Redesigning a minibinder against a methionine sulfoxide reductase

The target was a peptide methionine sulfoxide reductase from Campylobacterota, possibly a single domain of it. The site spanned several strands and neighboring loops, and a 92-residue minibinder faced it with its third and fourth helices. Every structure and binding outcome here was computed, not measured.

Target sequence: MNDTEFYTKLLALPNGANDVRYLDKWYLLRKETLLDGKLLKVYAQELGGNDIISGNYYPTMKNGMLKPCEMSDKKVIDFVLHAKAI

Starting binder: ENFSEEEMLRVAKKMAEENPKFKEAYRILKNYFKNGKDISKAIFAAFEFYEYLIQLVERNPSLKEKYDYYIDVFESLLEKLEEEEEEEERRQ

This is the structural model for those sequences.
Amino acid sequence: MNDTEFYTKLLALPNGANDVRYLDKWYLLRKETLLDGKLLKVYAQELGGNDIISGNYYPTMKNGMLKPCEMSDKKVIDFVLHAKAI
Amino acid sequence: ENFSEEEMLRVAKKMAEENPKFKEAYRILKNYFKNGKDISKAIFAAFEFYEYLIQLVERNPSLKEKYDYYIDVFESLLEKLEEEEEEEERRQ
């Protein structure tokens, strides 16, 4: 996965609580940008279902570090790359 | 900011003295500065300190002034280690 593409998409997702479309389902996304961008928190909950996306992202100068919460990197990455606000 | 290896190790040592969970991470960094081996382990060890400090300040904003310097130290260390890893990969 291209780390730059992931980070760009993550930044483009709206901060705060917003509905997003992902894989033909609606999720409530809560995204926070903290400590002047040193930490980005992503939490999304499927509306009317049980799916959860959760992770912390720590950008660095060259490579970022994604720390998912009890799920694979791939699951969080796929959500961030493909979720659409509106 | 340029931090000496001595200063980086001083900060890591202080954190390990205050929180025993960091004893192994400190040992890994100390060994890396001594022999230059296992750079991937050194990167993850440095990140353990960095992640903790970021989370600590996020949860306790009043501690930001106390720990901003430490965060800067480990951010610089991560940049240094990432550059060294890239150089090592180019040499194969």

Each variant was built on the running best, initially the starting binder. Edits always refer to binder residues.

F47V/E58L replaced a phenylalanine lying against target Y58, M65 and K67, and a glutamate that touched target L34 and L39 and formed a salt bridge with K41. Versus the running best, this variant was predicted to be a much weaker binder. It could not be placed reliably, leaving the cause unclear.

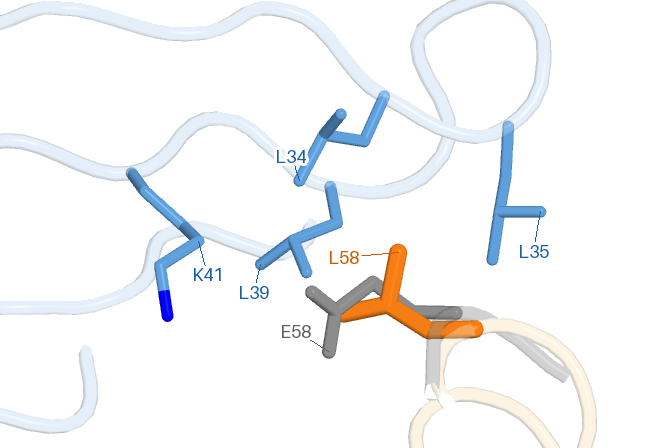
E58L near target L34, L35, L39 and K41, with the old side chain gray, the new one orange and target residues blue. The close-ups each come from a single predicted structure, whose polar contacts are dashed; the text follows the consensus of the predictions, so the two can differ.

Next came E51L/E58D, which shortened that same glutamate and removed another that rested on target Y58 and paired with K67. The predicted outcome was a steep decline in binding. No dependable pose emerged, although aspartate kept the charge at 58.

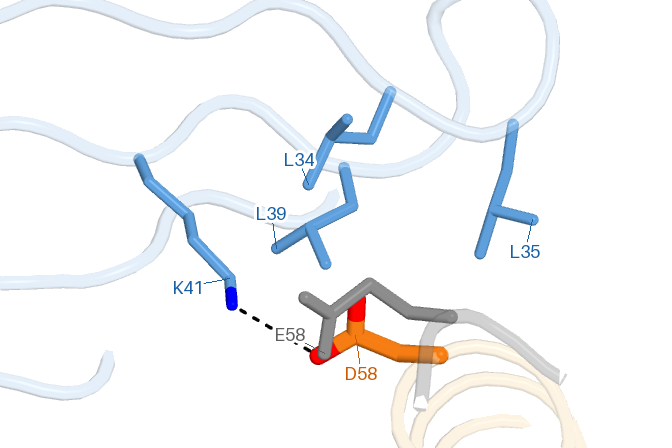
E58D near target L34, L35, L39 and K41.

F47E/E82K changed the phenylalanine and a glutamate that grazed target K62. The model indicated impaired binding. Binder K82 hydrogen-bonded to target T60 and the N63 backbone, but E47 retained only target M65, which binder F44 no longer reached. A charge probably suited this nonpolar patch poorly.

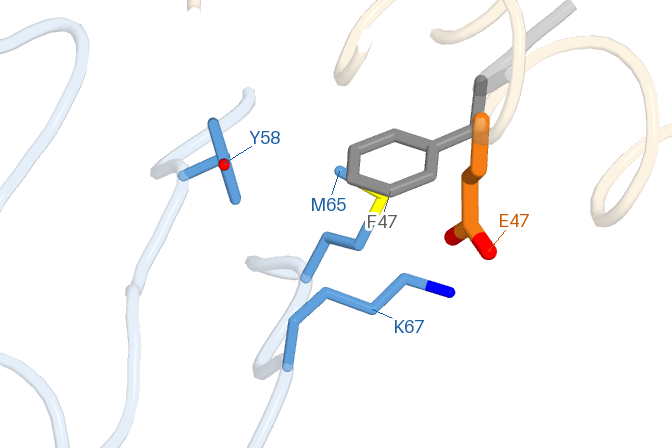
F47E near target Y58, M65 and K67.

I71W/E82N altered an isoleucine with no stable target contact and the glutamate skimming target K62. With these edits, the binder was expected to grip far more loosely. Its placement was uncertain, and the sparse original contacts offered no explanation.

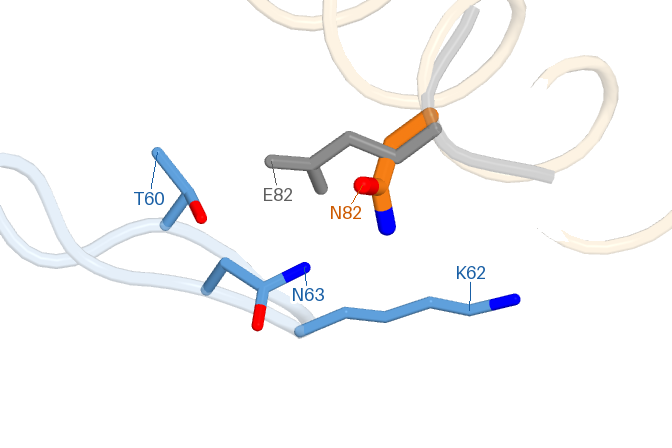
E82N, overlaid on the earlier pose, near target T60, K62 and N63.

F47Y/E75M added a hydroxyl to the ring beside target Y58, M65 and K67, and removed a salt bridge to target K38. The model suggested that this hindered recognition. The binder shifted, with Y47 on target T60, G64 and M65, M75 on T60, and binder F44 out of contact. The lost bridge may have helped hold the original alignment.

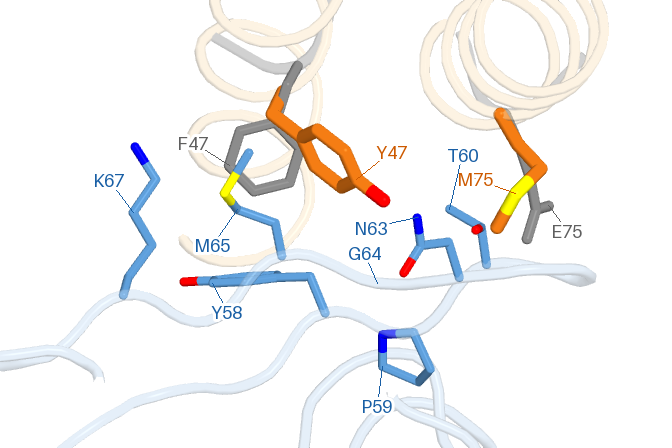
F47Y/E75M near target Y58, T60, G64, M65 and K67.

E51L/I54Y replaced the partner of target K67 and an isoleucine nestled among target L35, K38, L39 and Y58. This variant was predicted to bind far more weakly than the running best. No trustworthy complex resulted. Tyrosine may have been too bulky, but L51 had already appeared in a similar setback.

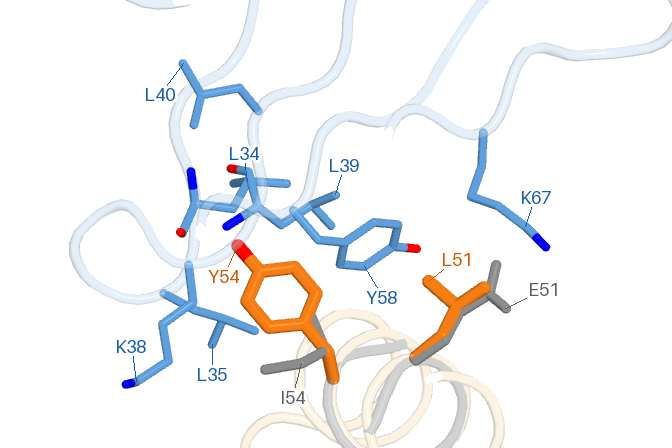
I54Y/E51L, overlaid on the earlier pose, near target L35, K38, L39, Y58 and K67.

F47Y/Y50F gave the ring at 47 a hydroxyl again and took one from a tyrosine that brushed target K38 and Y58. The computed outcome was a sharp decline. The pose was unresolved, and both variants carrying Y47 had now lost ground, hinting that its polar tip was unwelcome.

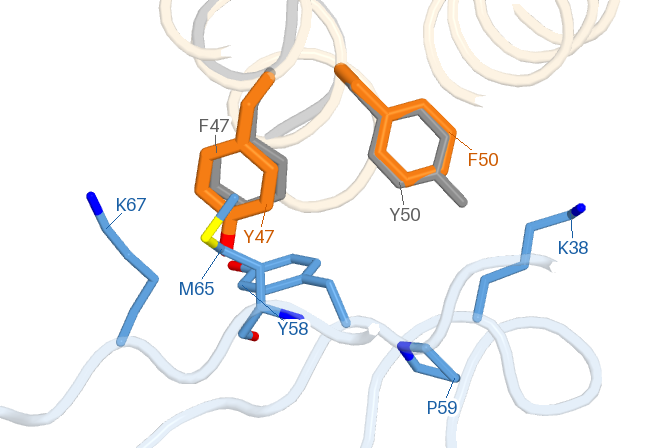
F47Y/Y50F, overlaid on the earlier pose, near target K38, Y58, M65 and K67.

E51M/E58A removed the glutamates paired with target K67 and K41. The model indicated improved binding, and this variant became the running best. Binder M51 lay across target Y58, M65 and K67, A58 only grazed the nearby leucines, and F47 moved toward target T60 and G64. Flexible nonpolar packing plausibly outweighed the lost salt bridges.

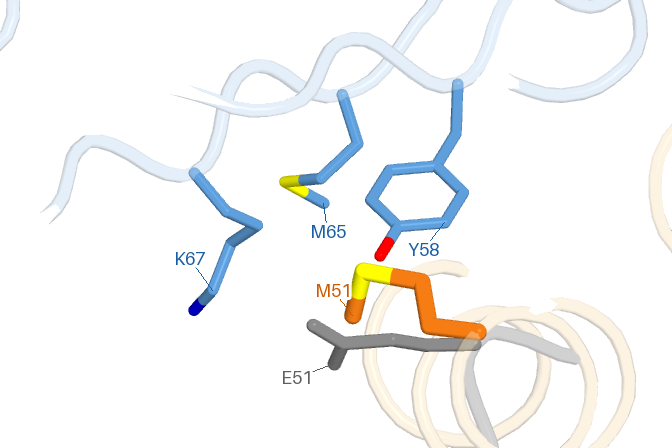
E51M near target Y58, M65 and K67.

F44V/L78Q changed a phenylalanine resting on target M65 and a leucine just reaching target T60. The binder was then expected to grip more loosely than the running best. Neither new residue held a contact, and binder M51 also left target M65, suggesting that this methionine needed more cover.

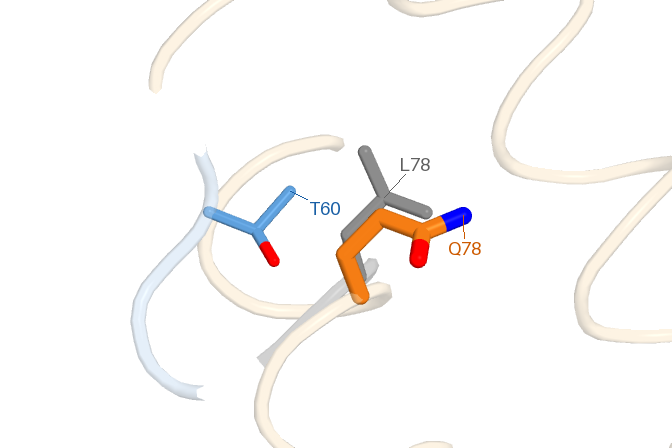
L78Q near target T60.

F44V/V57H shrank the same phenylalanine and replaced a valine touching target L35. The model suggested severely hindered recognition. It found no convincing pose. A polar ring beside leucine may have compounded the loss of bulk at 44.

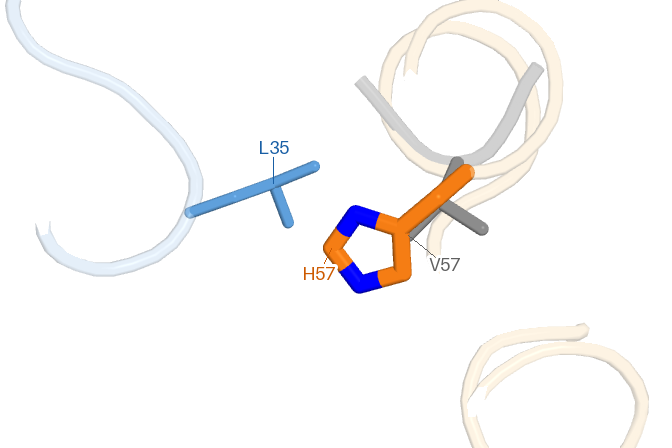
V57H, overlaid on the earlier pose, near target L35.

M51L/E75I exchanged the methionine spanning target Y58, M65 and K67 and the glutamate paired with target K38. Versus the running best, it was predicted to be much the weaker binder. As in every L51 variant, the pose was unreliable. Leucine's branching might have fitted badly, though a second edit always accompanied it.

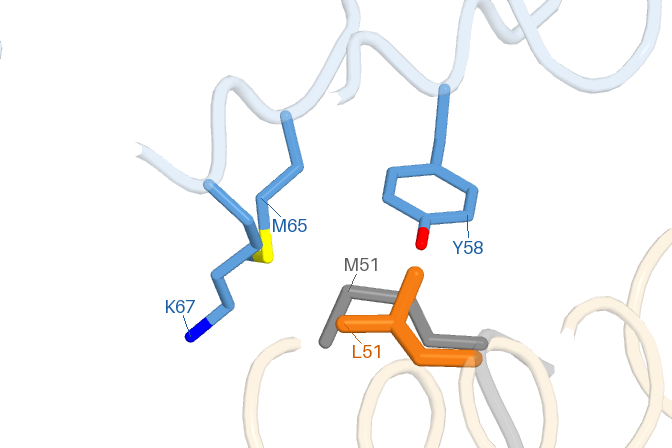
M51L near target Y58, M65 and K67.

M51E/Q55N restored glutamate in place of that methionine and shortened a glutamine hydrogen-bonded to target Y58. The predicted outcome was essentially no change, and the running best stayed. Binder N55 kept the bond, E51 touched only target Y58, and F47 spread onto target Y58, M61 and K67, perhaps compensating. Methionine at 51 thus seemed dispensable here.

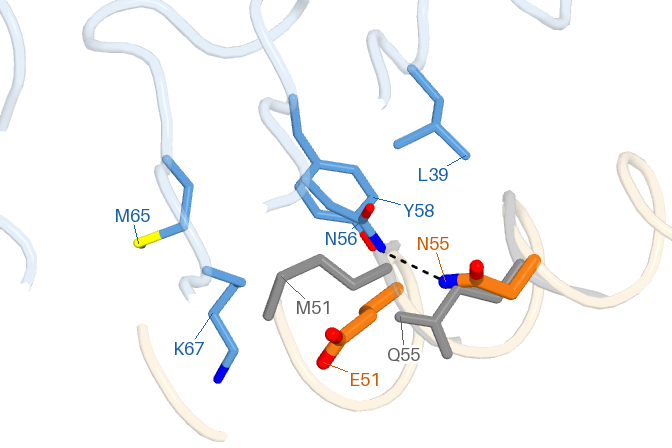
M51E/Q55N near target Y58, M65 and K67.

F47L/E83Q replaced the ring now lying on target T60, G64 and M65, and a glutamate at the edge of target K62. The model indicated impaired binding. Binder L47 only skimmed target T60 and M65, while Q83 brushed M61. New polar contacts from binder E82 and E89 apparently could not offset the thinner packing.

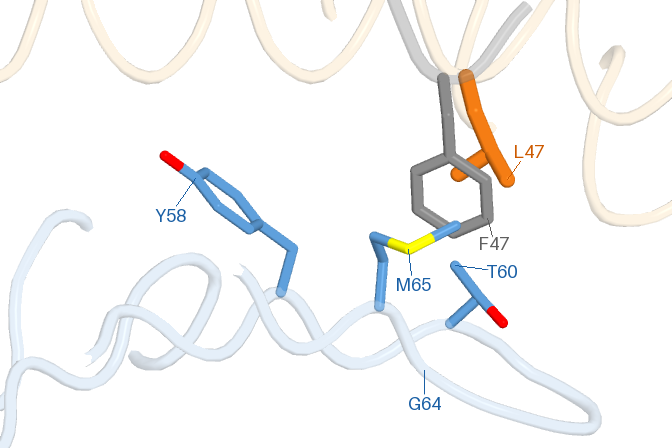
F47L near target Y58, T60, G64 and M65.

E1N/I43W changed a terminal loop residue and a third-helix residue, neither in regular contact with the target. The binder was then expected to grip more tightly, and it became the running best. Binder N1 still made no lasting contact, whereas W43 settled on target M65 and F47 returned to target Y58. Tryptophan's broad face was the likelier contributor, though it was not tested alone.

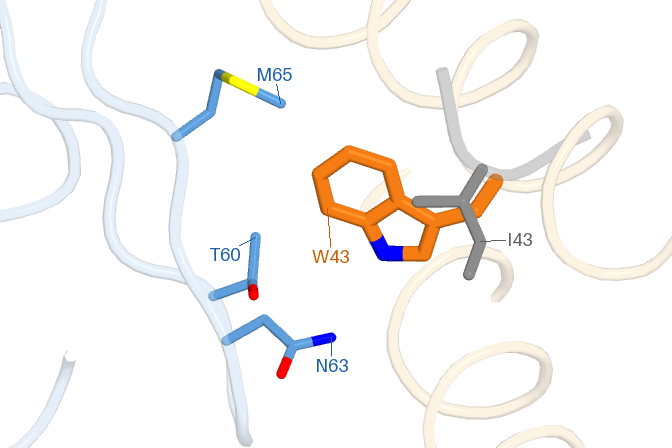
I43W near target T60, N63 and M65.

E79P/E82Q altered a glutamate against target M61 and another that hydrogen-bonded to target T60 and the K62 backbone. The model suggested greatly hindered recognition. Binder P79 only grazed target T60, Q82 kept the backbone bond but lost the one to T60, and F44 left target M65. Proline, lacking a backbone hydrogen-bond donor, may have distorted the fourth helix.

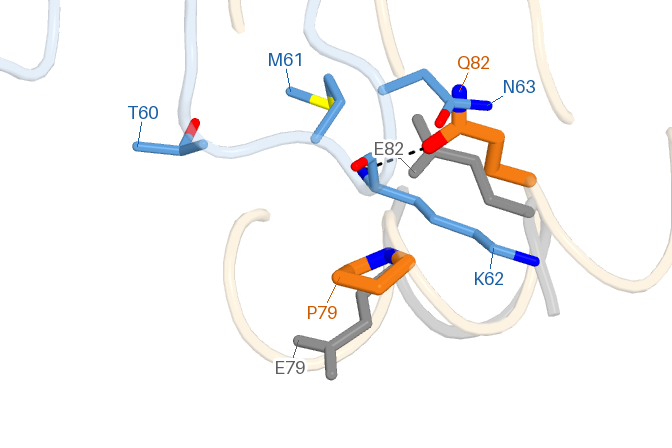
E82Q/E79P near target T60, M61, K62 and N63, with the old binder overlaid on the new pose.

W43G/A58E removed the tryptophan on target M65 and enlarged the alanine skirting target L34, L35 and L39. This variant was predicted to be far weaker than the running best. Binder E58 regained its salt bridge with target K41, but G43 held no contact. Glycine probably cost both packing and helix stability.

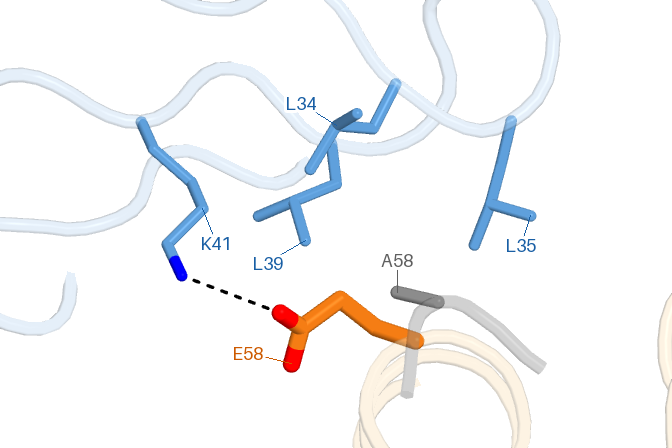
A58E near target L34, L35, L39 and K41.

F47M/I54L changed the ring on target Y58 and M65 and the isoleucine among target L35, K38, L39 and Y58. The predicted outcome was an improvement, giving a new running best. Binder M47 met target T60 and M65, and L54 kept all but L39. Binder W43 extended to target G64, and M51 reached M65. The flexible methionine may have let its neighbors settle, though neither edit was isolated.

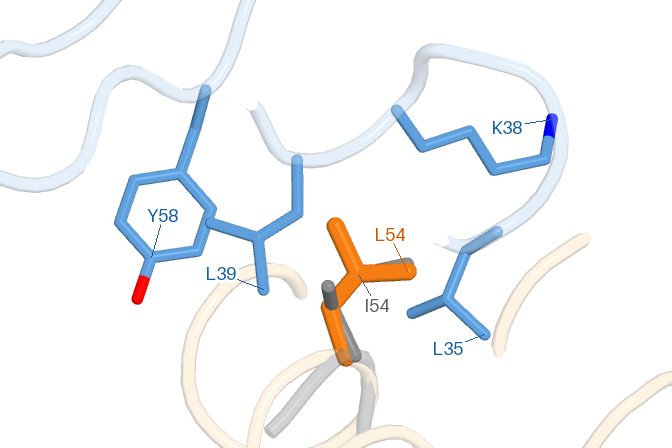
I54L near target L35, K38, L39 and Y58.

L54V/Q55D shortened the leucine on target L35, K38 and Y58 and the glutamine bonded to target Y58. The model indicated roughly unaltered binding, so the running best stood. Binder V54 traded target L35 for L39 and D55 preserved the hydrogen bond, suggesting some latitude at both positions.

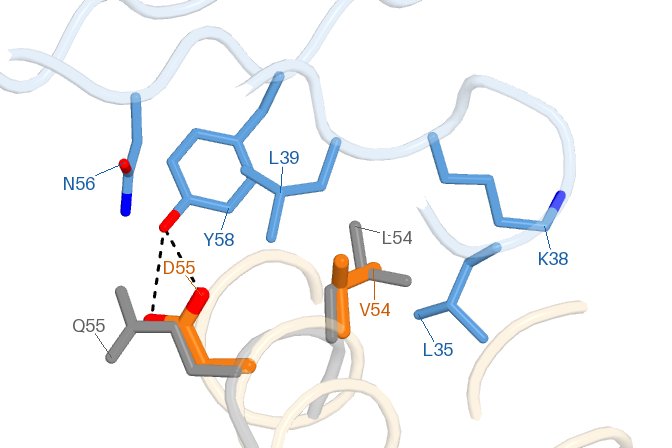
L54V/Q55D near target L35, K38, L39 and Y58.

The best design overall carried E1N/I43W/F47M/E51M/I54L/E58A. It had a confidently modelled interface and was predicted to bind far better than the start.

Final binder: NNFSEEEMLRVAKKMAEENPKFKEAYRILKNYFKNGKDISKAWFAAMEFYMYLLQLVARNPSLKEKYDYYIDVFESLLEKLEEEEEEEERRQ

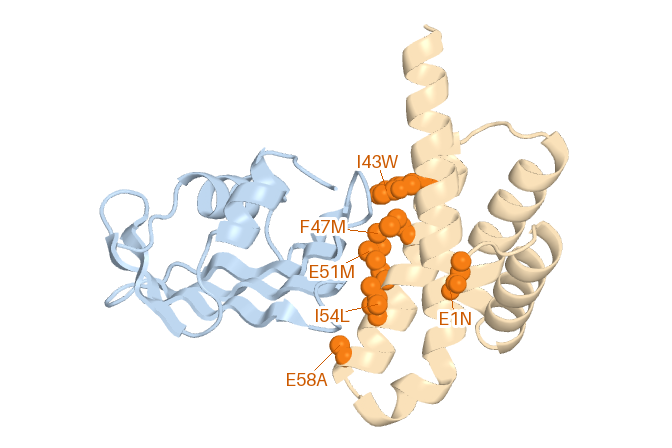
The final complex, with the target pale blue, the binder pale orange and side chains that differ from the start as orange spheres.

The predictions favored generous nonpolar cover for target M65 and its neighbors, supplied by binder W43, F44, M47 and M51. Beside target L35, K38 and Y58, they favored aliphatic side chains at binder 54 and 57, with a hydrogen-bonding partner for Y58 at 55. Alanine sufficed at 58, and salt bridges to target K41 and K67 appeared unnecessary. On the fourth helix, the favored design kept glutamates: E75 for target K38, E79 against M61, and E82, E83 and E86 around T60 and K62.

Because edits came in pairs, individual warnings remain inferences. The predictions argued against small residues at binder 43 or 44, valine, leucine, tyrosine or glutamate at 47, leucine at 51, tyrosine at 54, histidine at 57, nonpolar replacements at 75 and proline at 79.